Substitutions in a minibinder against a bacterial DUF1653 domain-containing protein

An isoleucine one place from the C terminus marked the binding site on the target, a bacterial DUF1653 domain-containing protein. A 92-residue minibinder was modelled against the tail carrying this residue and against the neighbouring strands and loops. All structures and effects on binding described here came from computed models of the complex, and none was measured.

Target sequence: MDELEKRKIELRNHKGKIVRHFKGKDYLILDFAIYTETEEELVIYKALYSNCGVFARPIDMFVSEVDHRKYPQINQKLRFELVESIS

Starting binder sequence: GEPVSGKHLNPRVFRDIVRKISRELGARVSPRDVTVVLLARSPDVALLAVLLRHVAGGVVEMIVYFFAVDRRGNVRLISSQEATRLRERLSQ

A model of the two together, with the target as the first chain:
């Protein structure tokens, strides 16, 4: 199983969890949907800032790595990474 | 002890959060339906996202509340706009 497919499987198990974008913004994973026109899978997610808007992004773009040539100061590997809950 | 330490949330703080959410919602809230995530912190304050799994009329929804917690453990329910400003301050 290639790395991209492993990341997608893991992400699908994170419905209801919070992820952090490498620029420091946090989002709640709401659901996954198929866009019927292209059959691509979309991640449906909610911003945890400003007006808490709801967005959709192709899953391939969602699980991709940070472009460290563009952002050499960023240590985070993936564009979105899980934020663990506390108890 | 500290209100937020590592991956631990002080039980009194958690209880106060559940109580405030119940008051805000106007309904009883079970602690089992509440999940807490630390978004940012400084020595003086922690910013929490609090997720409530809420069932109304047979529909399940996730409601997000934002809380600021001071170092004495006092909890304050805040708006998303205030949470945004707090997060920006904590990032400096």
């Amino acid at each position: 199983m290639d790395e991209l497919e492993k990341r997608k499987i893991e992400l699908r198990n994170h419905k209801g969890k919070i992820v952090r974008h490498f620029k420091g913004k946090d989002y709640l994973i709401l659901d996954f949907a198929i866009y019927t026109e292209t059959e691509e899978e979309l991640v449906i997610y909610k911003a945890l800032y400003s007006n808490c808007g709801v967005f959709a992004r192709p899953i391939d773009m969602f699980v991709s790595e940070v472009d460290h040539r563009k952002y050499p100061q960023i240590n985070q590997k993936l564009r979105f990474e899980l934020v663990e809950s506390i108890s | 002890g500290e209100p937020v330490s590592g991956k631990h949330l002080n039980p009194r703080v958690f209880r106060d959060i559940v109580r405030k959410i119940s008051r805000e919602l106007g309904a009883r809230v079970s602690p089992r339906d509440v999940t807490v995530v630390l978004l940012a912190r400084s020595p003086d304050v922690a910013l929490l996202a609090v997720l409530l799994r809420h069932v109304a009329g047979g529909v399940v929804e996730m409601i997000v509340y934002f809380f600021a917690v001071d170092r004495r453990g006092n909890v304050r329910l805040i708006s998303s706009q205030e949470a945004t400003r707090l997060r920006e301050r904590l990032s400096q």

At the start, the binder's first strand and an early loop met the target's tail around Ile86. Its second and third strands covered target Ile18, Leu28 and Leu48, and its second helix reached target Gly24, Asp26 and Ser50. Each mutant was made from the incumbent, the best design up to that point, and compared with it.

A49V replaced an alanine in the binder's second strand that only grazed target Ile18 and Leu48. Predicted affinity went up. Val49 packed against Leu48, and binder Val64 gained a contact with target Lys46. The two added methyl groups probably filled a small hydrophobic gap. This mutant became the incumbent.

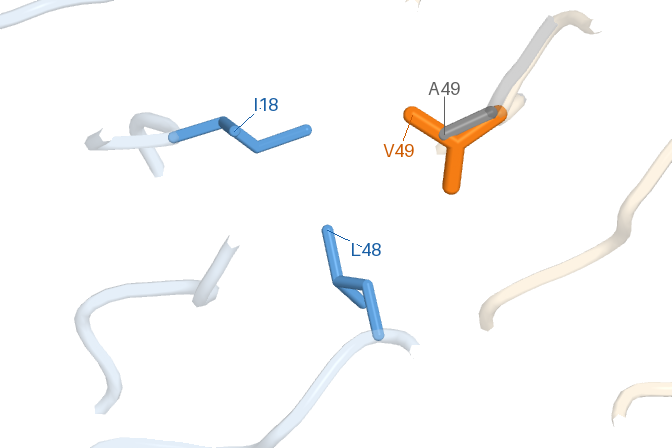
A49V beside target Ile18 and Leu48, with the old side chain in gray, the new one in orange and target residues in blue. Here and below, any dashes link polar atoms that lie close in one sampled model; a bond that most other predictions lack is treated as absent in the text.

L9Q changed a binder loop leucine that rested against target Ile86 and Ser87. Predicted affinity for the target was greatly reduced. The mutant could not be placed on the target with confidence, so its contacts were unknown, but a polar amide was plausibly a poor partner for the hydrocarbon side chain of Ile86.

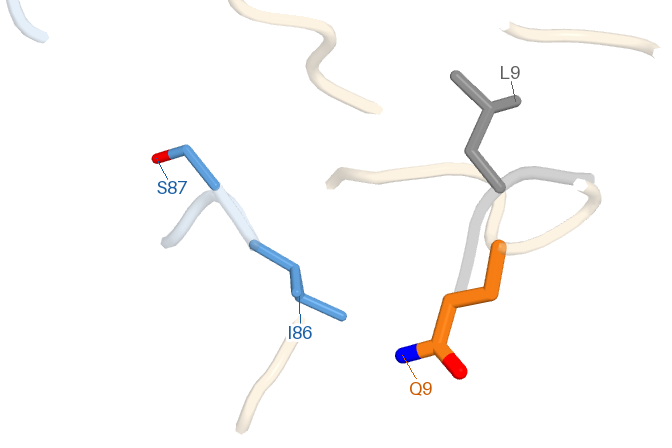
L9Q with target Ile86 and Ser87.

V36A shortened a first-strand valine that both packed against target Ile86 and shared a backbone hydrogen bond with it. With this substitution, the binder was expected to grip the target far less well. Ala36 kept the hydrogen bond but lost the packing, which suggested that backbone pairing with the tail needed side-chain support.

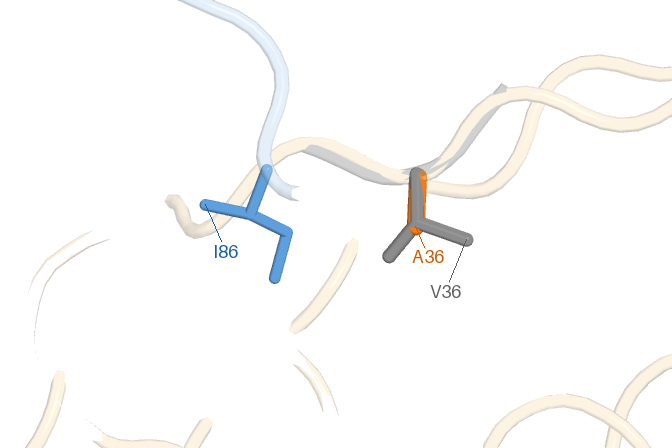
V36A with target Ile86.

L51W exchanged a second-strand leucine that lay against target Ile18 and Leu28. In this mutant, the binder's modelled hold was much weaker. No reliable pose emerged, perhaps because the rigid indole was too large for the space over those two residues.

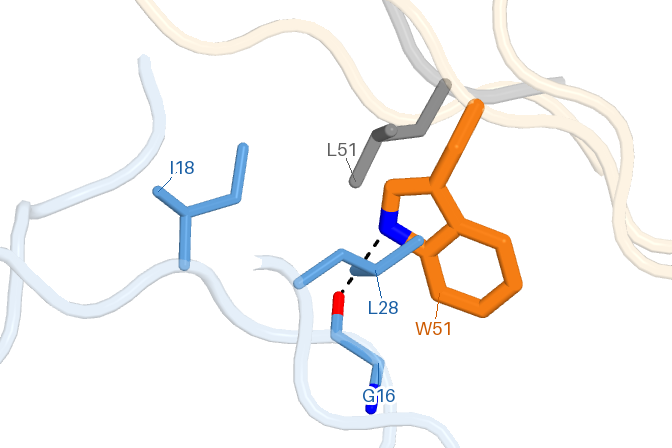
L51W near target Gly16, Ile18 and Leu28.

R87K altered an arginine in the binder's second helix that formed a salt bridge with target Asp26, hydrogen-bonded to the backbone of target Gly24 and sat near the like charge of target Arg20. The predicted consequence was strengthened binding. Lys87 kept all of these relationships, so the contacts did not explain the gain, although its smaller charged group may have fitted more easily beside Arg20. R87K joined A49V in the incumbent.

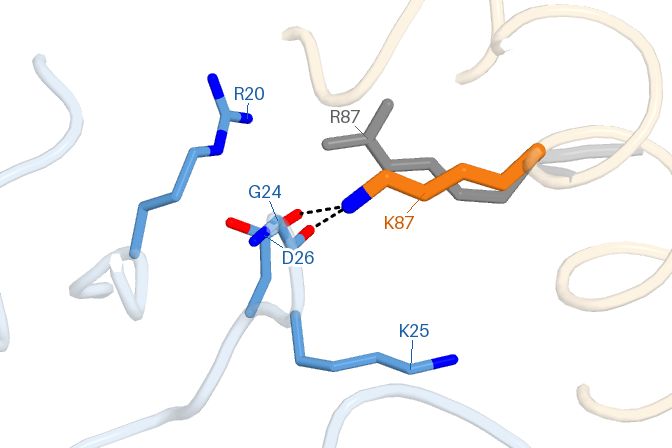
R87K among target Arg20, Gly24, Lys25 and Asp26.

L9F and M62R were made together. Binder Leu9 had packed against target Ile86 and Ser87, while Met62, in the third strand, had only brushed target Gly16 and Leu28. Computed affinity went down. Phe9 kept the leucine's partners, and Arg62 settled against Gly16 and Leu28. Target Ser87 lost its backbone hydrogen bond with binder Lys7 and instead bonded to and packed against binder Val36. Either the rearranged tail contacts or a charge beside Leu28 could have been costly, and the pair did not separate the two.

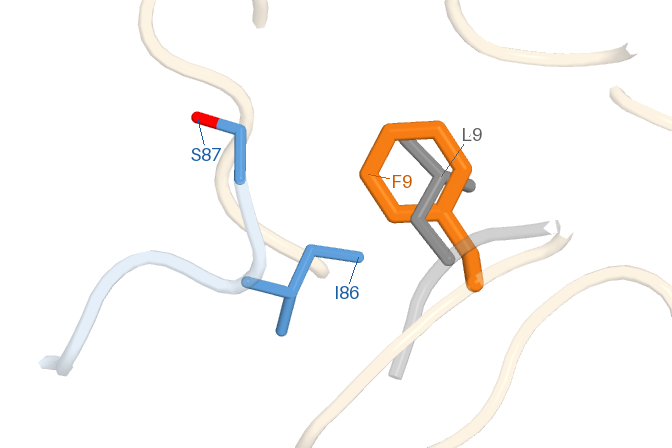
L9F with target Ile86 and Ser87.

L9I swapped the same leucine, next to target Ile86 and Ser87, for its isomer. Predicted affinity was essentially unchanged. Ile9 touched both residues, suggesting that another aliphatic side chain of the same size could serve here. The incumbent kept Leu9.

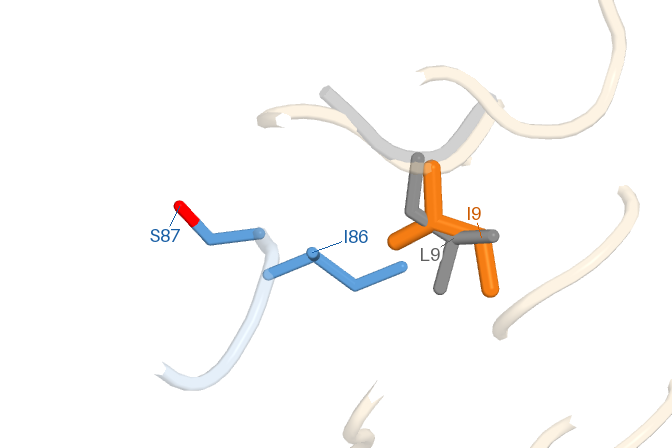
L9I with target Ile86 and Ser87.

H8Y changed the adjacent loop histidine, which scarcely reached target Ser87. With H8Y, the binder was predicted to grip the target less well. Tyr8 made only glancing contact with target Ile86 and Ser87. The larger ring added no firm packing, but the contacts gave no clear reason for the loss.

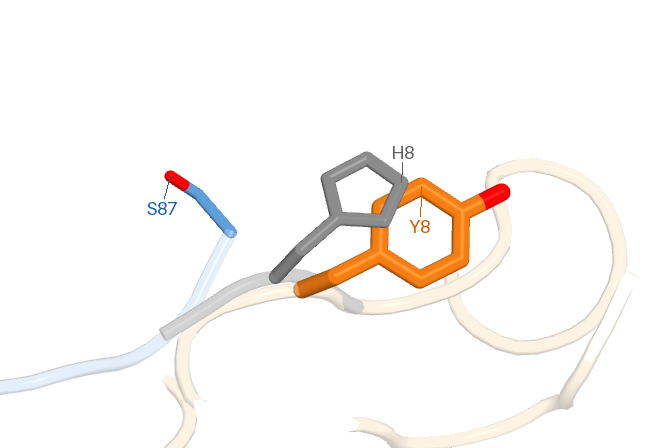
H8Y beside target Ser87.

T35H and L39Y both altered the binder's first strand. Thr35 had lightly touched target Ser85, while Leu39 had packed against target Asp26 and hydrogen-bonded through its backbone to target Arg20. In the double mutant, the computed hold on the target was far weaker. The binder took a different pose, with His35 bonding to and packing against target Tyr35, and Tyr39 doing the same with target Asp31. These new contacts apparently did not make up for the original arrangement, and neither substitution could be blamed alone.

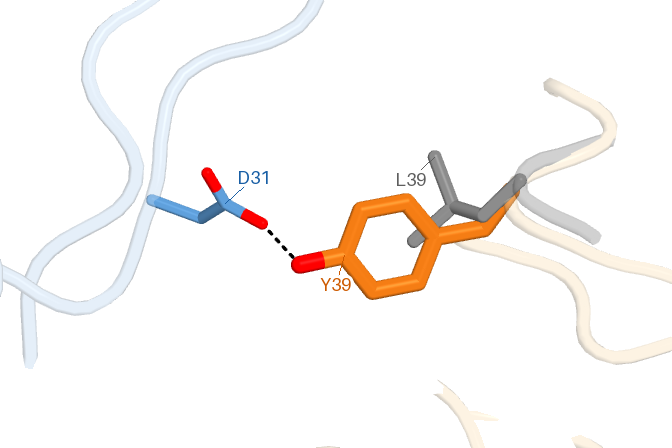
L39Y near target Asp31, with the old binder laid onto the new pose.

L9Q was tried again, now on the incumbent carrying R87K, replacing the leucine beside target Ile86 and Ser87. Predicted affinity fell steeply. This time Gln9 was modelled against both residues, while Ser87 traded its backbone hydrogen bond with binder Lys7 for a hydrogen bond and packing with binder Val36. Glutamine could therefore reach the tail, but probably could not replace leucine's hydrophobic surface.

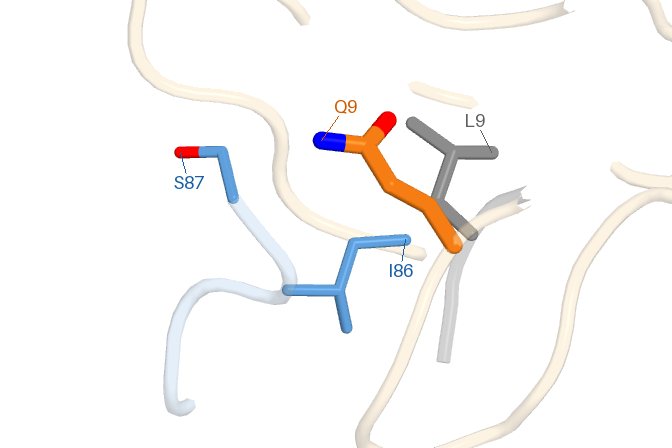
L9Q beside target Ile86 and Ser87.

L39D put an acid in place of the first-strand leucine that lay against target Asp26 and bonded through its backbone to target Arg20. Modelled affinity was sharply reduced. The prediction yielded no dependable binding arrangement. Lost packing and repulsion from Asp26 were likely causes, despite the positive charge of Arg20 nearby.

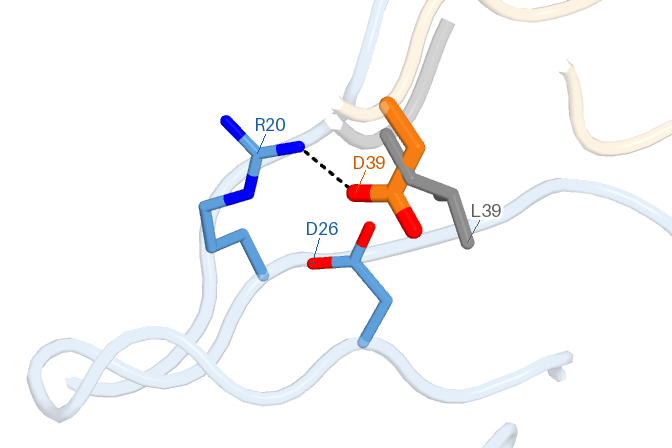
L39D with target Arg20 and Asp26.

V37I enlarged a first-strand valine that nestled among target Ile18, Val83 and Ser85. The resulting binder was expected to grip far less well. Ile37 touched the same residues, so no lost partner accounted for the drop. The space may have been too snug for even one more carbon.

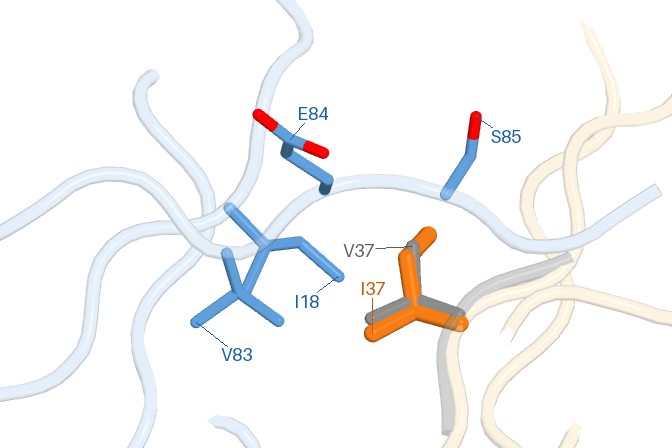
V37I among target Ile18, Val83, Glu84 and Ser85.

L9Y placed a phenol ring where the loop leucine had met target Ile86 and Ser87. The binder's predicted hold was much weaker. Tyr9 still packed against both. Taken with the other substitutions here, this suggested that the position suited a medium-sized aliphatic side chain better than a polar or aromatic one.

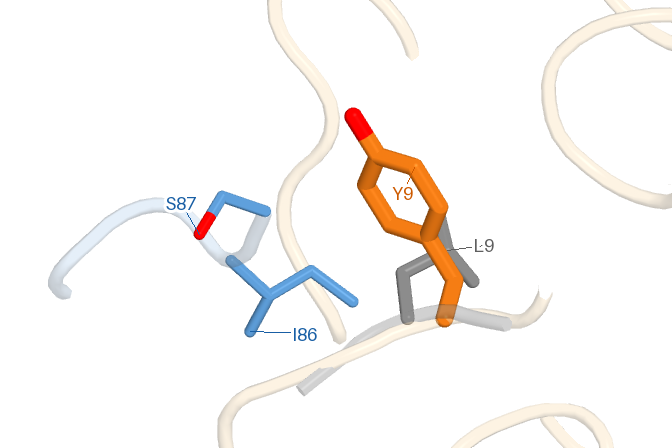
L9Y with target Ile86 and Ser87.

M62F replaced the third-strand methionine that skimmed target Gly16 and Leu28. The computed consequence was weakened binding. Phe62 packed against both residues, as Arg62 had, so closer contact again brought no benefit. The contacts left the loss unexplained, though a bulkier side chain may have hindered the seating of the sheet.

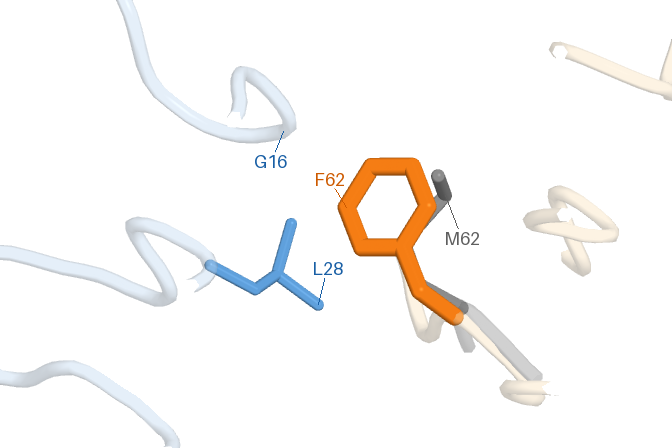
M62F with target Gly16 and Leu28.

H8N put a small amide in place of the loop histidine at the fringe of target Ser87. Predicted affinity stayed about level. Asn8 was just as marginal a contact, consistent with a peripheral position that accepted a small polar residue more readily than tyrosine. His8 was retained.

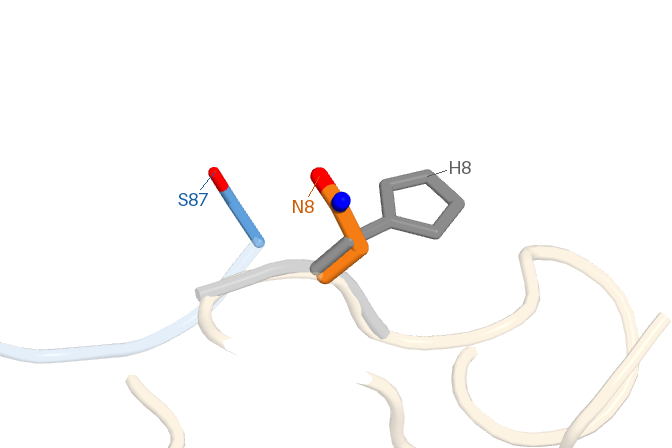
H8N beside target Ser87.

L51V and V64P changed neighbouring strands of the binder. Leu51 had lain against target Ile18 and Leu28, and Val64 against target Lys46 and Leu48. Predicted affinity for the target improved. Val51 kept the leucine's partners, while Pro64 kept the valine's and added Leu28. Binder Met62 now packed against target Gly16, and binder Leu9 lost its contact with target Ser87. Proline often disrupts a strand because it lacks a backbone amide hydrogen, but here the two compact residues may have let the sheet sit closer. Neither was tested alone, and both passed into the incumbent.

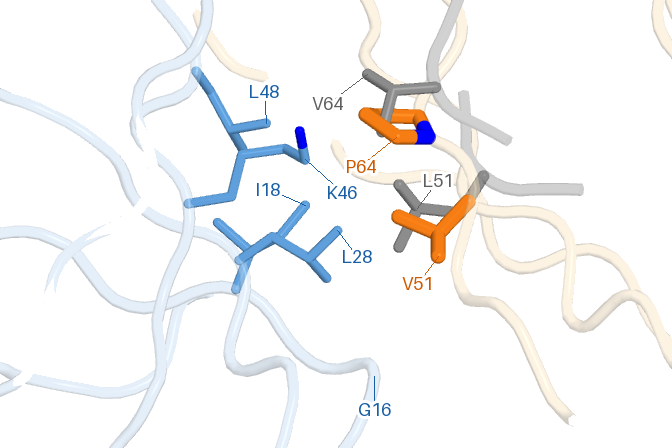
L51V and V64P with target Gly16, Ile18, Leu28, Lys46 and Leu48.

G57L added a side chain at a binder loop glycine that had no lasting contact with the target. The binder was predicted to grip about as well as before. Leu57 also found no regular partner, presumably lying too far from the interface to matter, and the substitution was not kept.

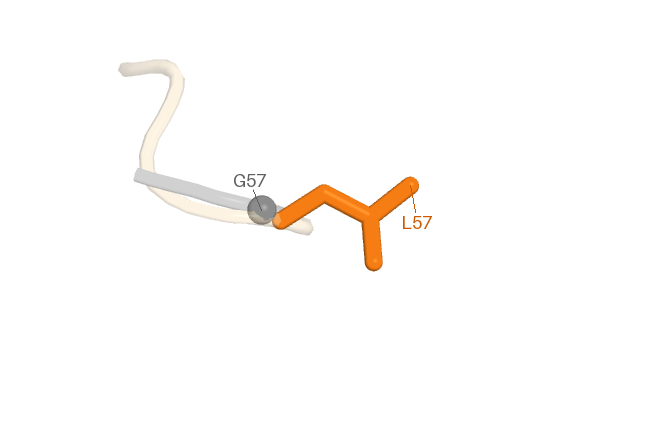
G57L, with no target residue close enough to be drawn.

V49F replaced the second-strand valine, which by then packed against both target Ile18 and Leu48. In this mutant, the modelled hold was far weaker. No trustworthy pose was obtained. Since valine had outperformed alanine, the gap seemed large enough for a small branched side chain but too small for a phenyl ring.

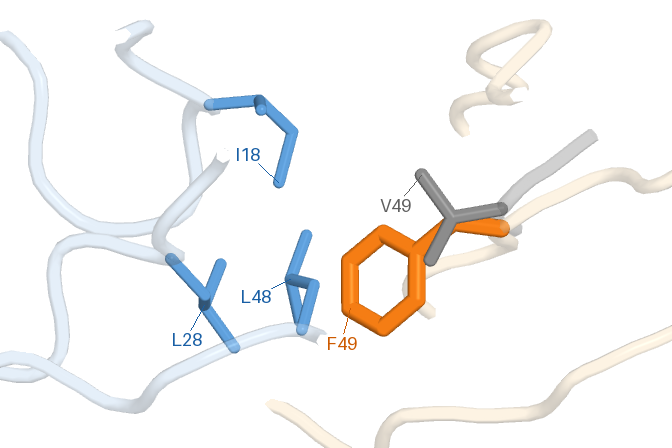
V49F near target Ile18, Leu28 and Leu48.

F66N exchanged a third-strand phenylalanine that covered target Leu48 and Cys52. The expected consequence was weakened binding. Asn66 made no consistent contact with the target, probably because it was too short and polar to cover that hydrophobic patch.

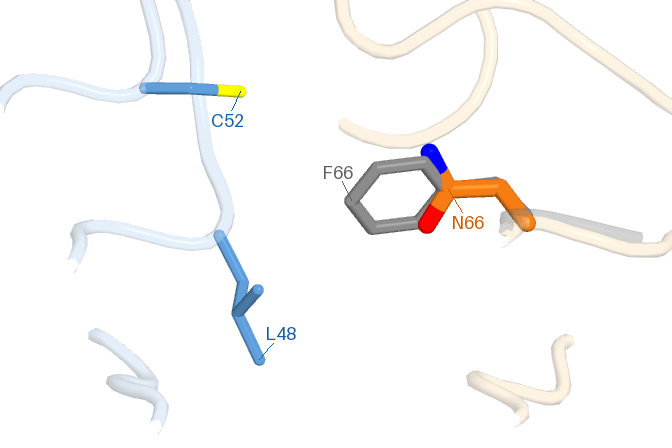
F66N with target Leu48 and Cys52.

The best design overall carried A49V, L51V, V64P and R87K. Its predicted binding ranked far above that of the start, and its interface was modelled with confidence.

Final binder sequence: GEPVSGKHLNPRVFRDIVRKISRELGARVSPRDVTVVLLARSPDVALLVVVLRHVAGGVVEMIPYFFAVDRRGNVRLISSQEATRLKERLSQ

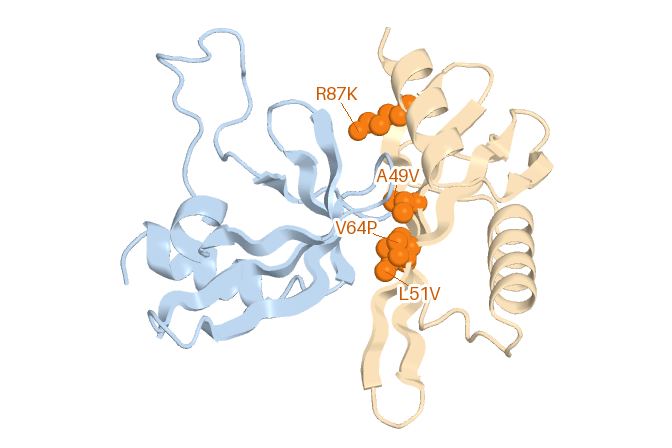
The whole final complex, with the target in pale blue, the binder in pale orange and the side chains that differ from the start as orange spheres.

At the target's tail, the predictions favored backbone hydrogen bonds backed by aliphatic packing. Binder Lys7 and Val36 paired with the backbones of target Ser87 and Ile86, while binder Leu9, Val36 and Leu38 gathered around Ile86. Leucine or isoleucine suited position 9, and valine was preferred over alanine at 36 and over isoleucine at 37. Across target Ile18, Leu28 and Leu48, the models favored compact hydrophobic residues, namely Val49 and the combination of Val51 with Pro64, flanked by Met62 and by the ring of Phe66 over target Leu48 and Cys52.

At the polar edge, the favored binder used Lys87 to engage target Asp26 and Gly24, kept Leu39 beside target Arg20 and Asp26, and hydrogen-bonded to the backbone of target Ser50 through Ser80 and Thr84, which were never varied. The predictions disfavored aromatic bulk at binder positions 49, 51 and 62, tyrosine at 8 or 9, polar amides at 9 or 66, and an acid at 39 next to target Asp26. On this surface, side chains that matched the available space generally fared better than larger ones.